Designing a minibinder against a heavy metal-associated domain

Our target is a heavy metal-associated domain-containing protein from Gordonibacter sp.

The target sequence we use is: GVDGVSERAGGAGEQSKGVGAPGRKETAMEKTLQVEGMMCQHCVARVKKALESMEGVEEATVDLDAKTVTATLSHEVADEALRDAVVEAGYEVTGVK

And here is the starting minibinder, 83 residues long: PLSPEKVIRVAERFVRENRRELERLVDADDIKGFARFRERNLDELMRRVVRELREYDPELSGIVLYGLNMALDEFKAEVRASR

Here is the predicted structure of the unmutated complex.
Amino acid sequence: GVDGVSERAGGAGEQSKGVGAPGRKETAMEKTLQVEGMMCQHCVARVKKALESMEGVEEATVDLDAKTVTATLSHEVADEALRDAVVEAGYEVTGVK
Amino acid sequence: PLSPEKVIRVAERFVRENRRELERLVDADDIKGFARFRERNLDELMRRVVRELREYDPELSGIVLYGLNMALDEFKAEVRASR
């Protein structure tokens, strides 16, 4: 497996508490996958659910016009893991960036 | 407008017609095999949906792929439960 060079315990799933300002750390990051086959809202919902079920994925936002899904991550998640989740849901990934 | 539920039912029958191949793919956890199955069979499944349901929808290919994916999920669950 890919070693998380970040601190194993520090960034994963942590939430700020009691904060008057936004309590986020620099753990929010995004990766955008290019995905073929998402042609309707049912497909969108399926891909979104598949990614959001992964550890480290806080939110997945699909843009049907751009044929992309952008995963908002709480910590590093391998490109291959994101790709595998979408492919397992039944759609083709042509790029990750 | 084409009902996703009706499409799933057509896809479920299509999946059962191909159960021997698909059981092998489930047992092998062959993700690439499932992708190839979808690619090879999507056109035929679309034609079957149109023939059986006699409904047109401009999102036909997307709804049929969705229905096939849902049917495959159910099939995988059934096969794994039978093990």

Every structure and every effect that follows comes from computational prediction, and none is measured.

Introducing I to V at position 31 and Y to L at position 66 of the binder is predicted to lower binding. At the start, the binder's I31, on helix 2, just grazes target V87 and E88, while its Y66, on helix 3, lies against target H42 and R46. With both side chains smaller, the binder can no longer be placed with confidence. Lost packing is a plausible cause, but we can't tell which mutation matters.

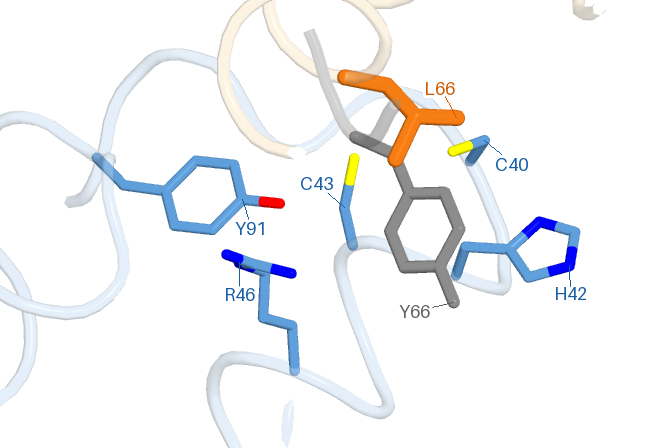
Y to L at binder position 66, with the old side chain gray, the new one orange, and target C40, H42, C43, R46 and Y91 blue. The close-ups each come from a single predicted structure, whose polar contacts are dashed; the description keeps to bonds found in a majority of the models.

After P to A at position 4, predicted binding is on par with that of the starting design. Alanine rests against target H42 as proline does, so this helix 1 contact apparently doesn't need the ring. Elsewhere, binder N69 picks up target G90, and binder D29 is no longer close to the like-charged target E88. With no net gain, we keep proline.

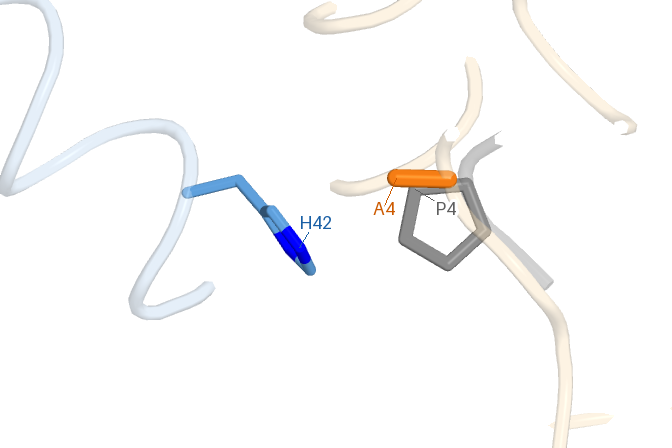
P to A at binder position 4, beside target H42.

The variant with V to E at position 50 shows reduced binding in the prediction. Binder V50, on helix 2, has no consistent contact with the target, yet with glutamate the complex becomes uncertain. The contacts don't explain this, though a charge in place of a hydrophobic group may disturb the binder's own fold.

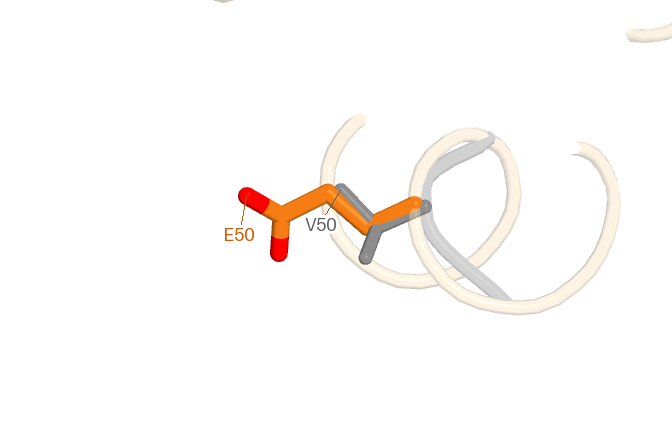
V to E at binder position 50, overlaid on the earlier pose, with no target residue near enough to draw.

With E to N at position 59, modelled binding deteriorates. The glutamate sits in a binder loop and leans on target C40, whereas the asparagine version finds no reliable position on the target. Asparagine is shorter and neutral, so reach, charge or both may matter here.

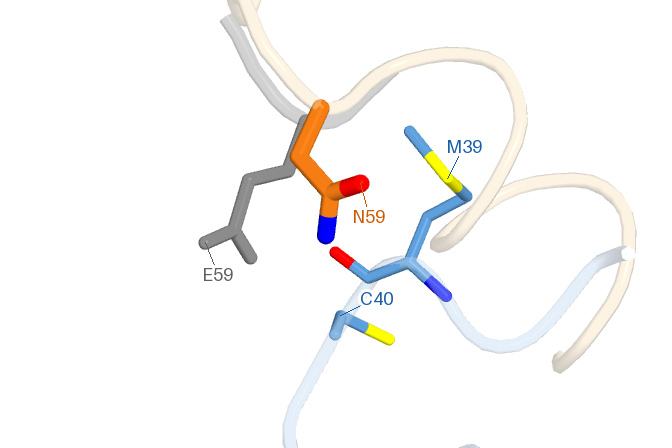
E to N at binder position 59, overlaid on the earlier pose, with target M39 and C40.

Next is L to M at position 25, which matches the starting design in computed binding. Neither of these hydrophobic side chains on helix 1 keeps in touch with the target. Again binder N69 gains target G90 and binder D29 parts from target E88, and again that brings no clear benefit. We stay with the starting sequence.

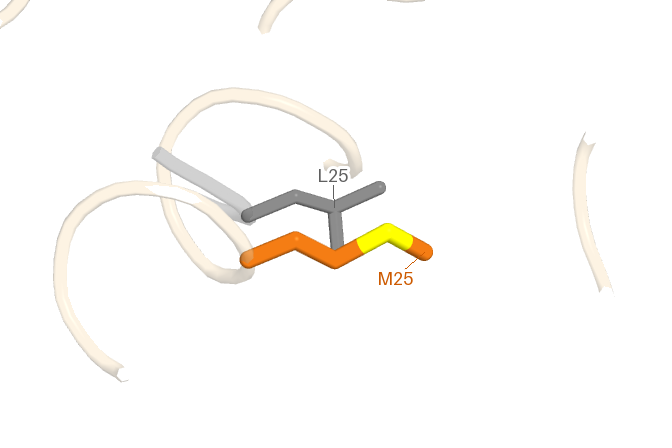
L to M at binder position 25, with no target residue within drawing range.

Combine P to L at position 4 with D to K at position 73, and we expect a worse binder. Beforehand, binder P4 touches target H42, and binder D73, on helix 3, forms a salt bridge with target R46. Afterwards there is no dependable complex. Lysine would face arginine with a like charge, which makes it the natural suspect, although the paired change can't establish that.

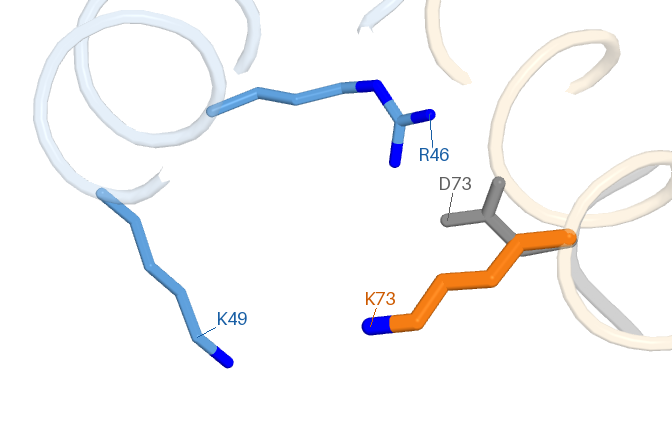
D to K at binder position 73, overlaid on the earlier pose, with target R46 and K49.

Introducing D to Y at position 73, on its own, is predicted to weaken binding. Tyrosine lacks the negative charge that pairs with target R46, and the binder's placement becomes doubtful. Because this mutation stands alone, it is better evidence that the aspartate matters, probably through its salt bridge.

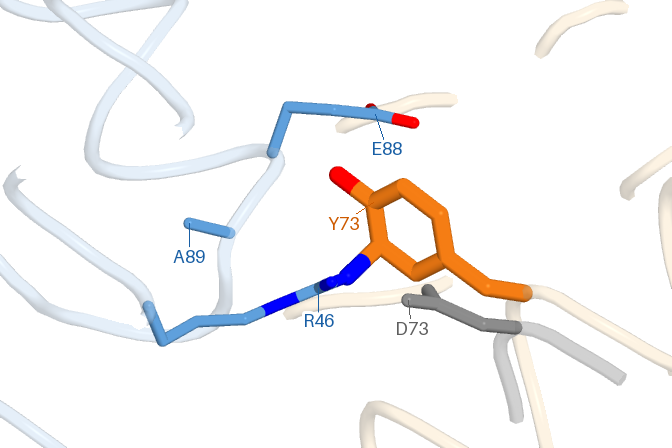
D to Y at binder position 73, with target R46, E88 and A89.

After I to M at position 31, predicted binding is better than that of the starting design. Where isoleucine only brushes target V87 and E88, methionine settles against both and reaches target D84. Its longer, flexible chain seems to span the gap to the valine and the carbon portions of the acidic residues. Binder N69 also gains packing with target G90 and a hydrogen bond to target Y91. This becomes the best design so far.

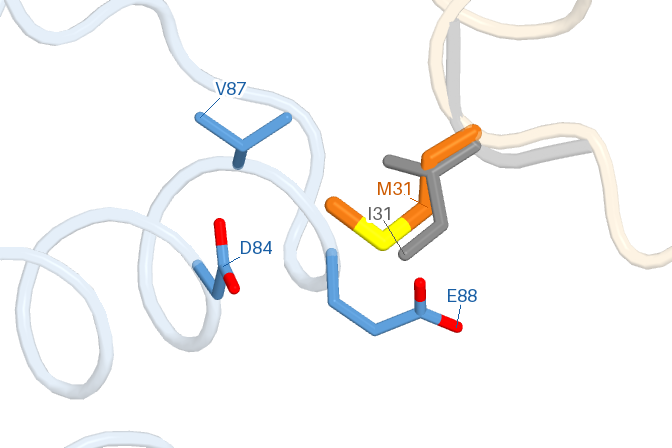
I to M at binder position 31, with target D84, V87 and E88.

On that background, the variant with S to M at position 3 and P to I at position 4 shows improved binding in the model. Binder position 3 has no lasting target contact either way, while I4 takes over the contact with target H42. Isoleucine may offer that ring a better hydrophobic surface, but we can't divide the credit. Although binder N69 loses its hydrogen bond to target Y91, both mutations go forward.

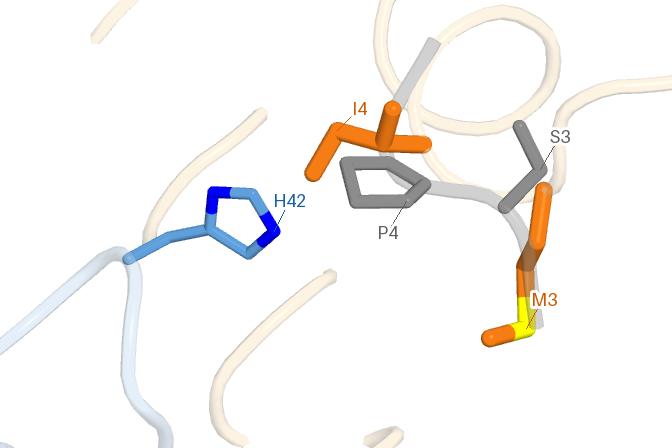
P to I at binder position 4 and S to M at position 3, with target H42.

With R to Y at position 38, computed binding deteriorates sharply. Binder R38, on helix 2, lies over target G90, and with tyrosine no convincing arrangement emerges. Glycine leaves the target's backbone exposed, and a flexible arginine may follow that surface more easily than a rigid ring can.

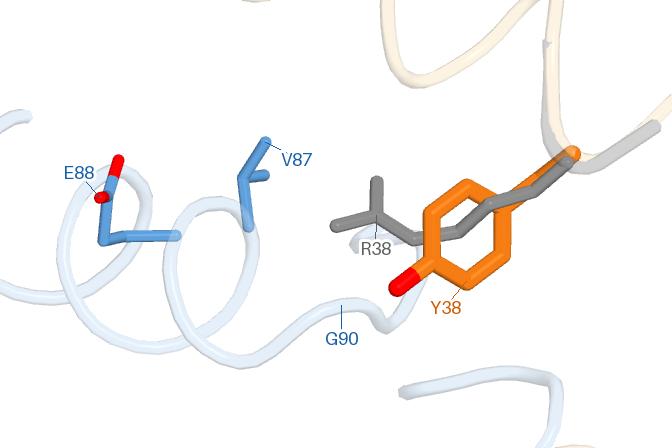
R to Y at binder position 38, overlaid on the earlier pose, with target V87, E88 and G90.

Now take I to L at position 63 with N to L at position 69, a pair predicted to fall far short of the best design so far. Binder I63 touches target C40. Binder N69, also on helix 3, fits against target R46 and G90 and hydrogen bonds to the backbone of target A89. The variant has no trustworthy fit. A leucine side chain can't make that hydrogen bond, though the altered branching at 63 could contribute too.

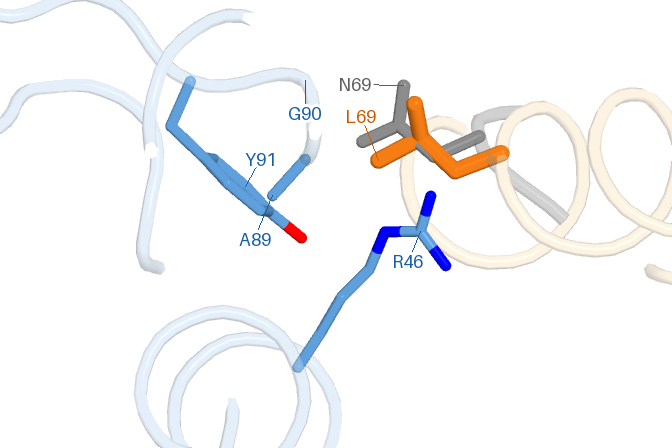
N to L at binder position 69, with target R46, A89, G90 and Y91.

For E to R at position 59, we expect a much worse binder. The contact with target C40 gives way to an uncertain complex, as it does with asparagine. Arginine has plenty of reach, so length alone seems insufficient. Together, the two variants suggest that this loop needs glutamate's negative charge or its particular shape.

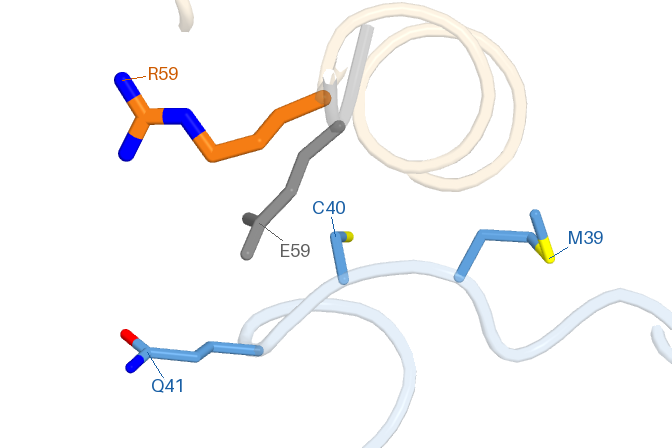
E to R at binder position 59, overlaid on the earlier pose, with target M39, C40 and Q41.

Introducing L to A at position 65 is predicted to lower binding greatly. From helix 3, the binder's leucine nestles against target G37 and Y91, and with alanine the binder has no clear seat. A lone methyl group probably leaves too much of that surface uncovered.

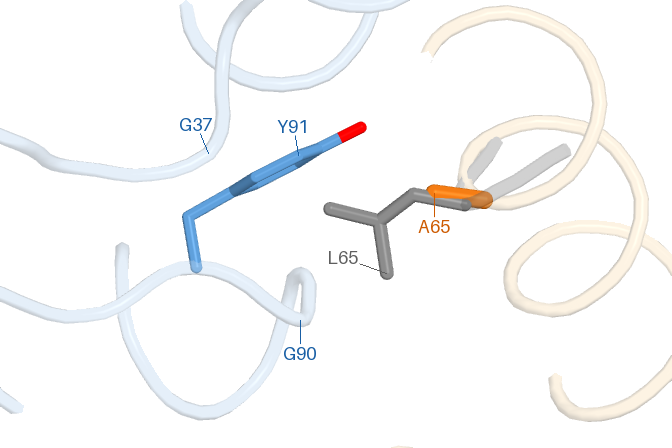
L to A at binder position 65, with target G37, G90 and Y91.

After E to R at position 39 and Y to E at position 56, modelled binding is better than that of the best design so far. Binder E39, on helix 2, has no regular target partner, but arginine just reaches target E92. Binder position 56, in a loop, makes no stable target contact before or after. A positive charge near that target glutamate is an appealing explanation, but the contact is light and neither mutation is tested alone. We keep both.

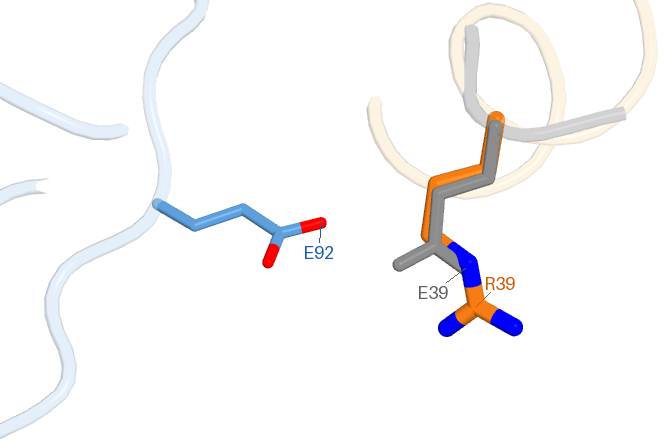
E to R at binder position 39, with target E92.

The variant with D to L at position 73 and K to G at position 76 shows greatly reduced binding in the prediction. Going in, binder D73 pairs with target R46, and binder K76 with target E88. Neither replacement can form a salt bridge, and the complex is left unresolved. Glycine may also loosen helix 3, and we can't separate these effects.

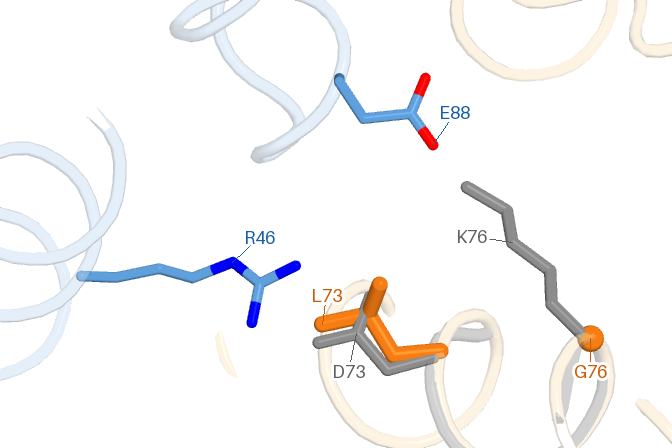
D to L at binder position 73 and K to G at position 76, overlaid on the earlier pose, with target R46 and E88.

With Y to D at position 66, predicted binding deteriorates badly. The tyrosine lies against target H42 and R46, and you might think an acid would suit those neighbours, yet no reliable complex forms. This position seems to want a broad aromatic surface, which would also fit the earlier paired variant with leucine here.

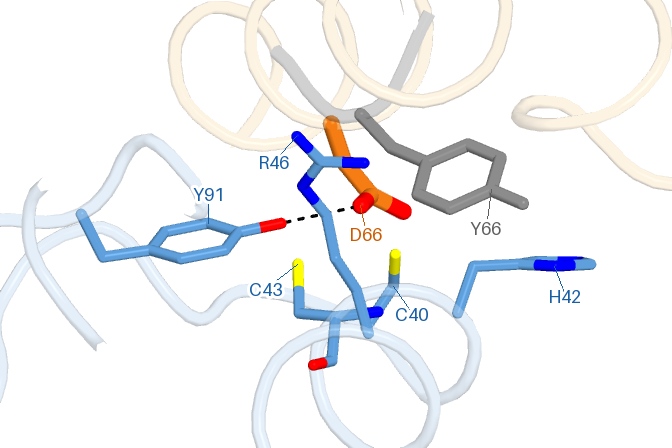
Y to D at binder position 66, with target C40, H42, C43, R46 and Y91.

Now consider K to A at position 32, which outperforms the best design so far in computed binding. Neither residue holds a contact with the target, so the contacts give us no direct explanation. Alanine favors helices and might steady helix 2 beside the binder's M31, but that is an inference. We keep it.

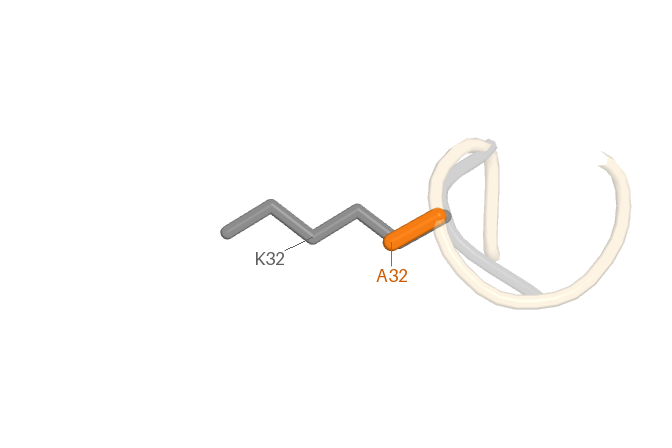
K to A at binder position 32, with no target residue close enough to show.

That gives us the best design overall, predicted to bind far better than the start, and with a confidently modelled interface. It carries S to M at position 3, P to I at 4, I to M at 31, K to A at 32, E to R at 39 and Y to E at 56.

Its sequence is: PLMIEKVIRVAERFVRENRRELERLVDADDMAGFARFRRRNLDELMRRVVRELREEDPELSGIVLYGLNMALDEFKAEVRASR

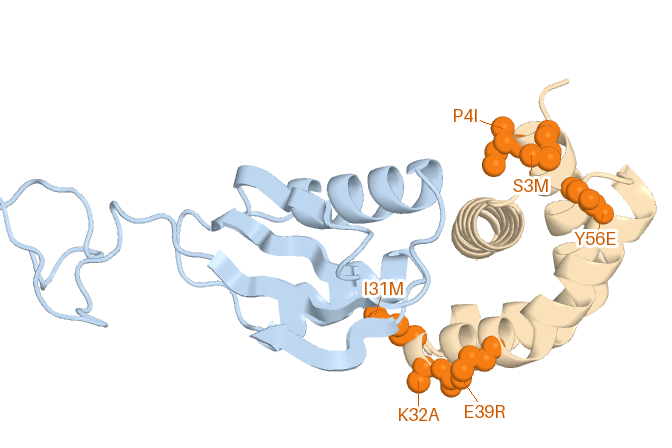
The whole final complex, with the target pale blue, the binder pale orange, and side chains that differ from the start as orange spheres.

So what does this target want? Along the binder's helix 3, the predictions favor hydrophobic I63 against target C40, a full-sized leucine at 65 against target G37 and Y91, and aromatic Y66 against target H42, C43 and R46. Further along they favor polar partners: N69 hydrogen bonding to the backbone of target A89, acidic D73 for target R46, and basic K76 for target E88. The evidence for binder positions 63, 69 and 76 comes only from paired mutations.

Around that helix, they favor a long hydrophobic M31 against target D84, V87 and E88, a flexible R38 over target G90, and E59 beside target C40. Binder I4 on target H42 and binder R39, which ends up in a salt bridge with target E92, belong here too, though each arrives with a second mutation. Off the interface, alanine is preferred to lysine at binder position 32. The predictions argue against shrinking the binder's residues at 65 or 66, giving up its acids at 59 or 73, putting tyrosine at 38, or swapping its V50 for an acid.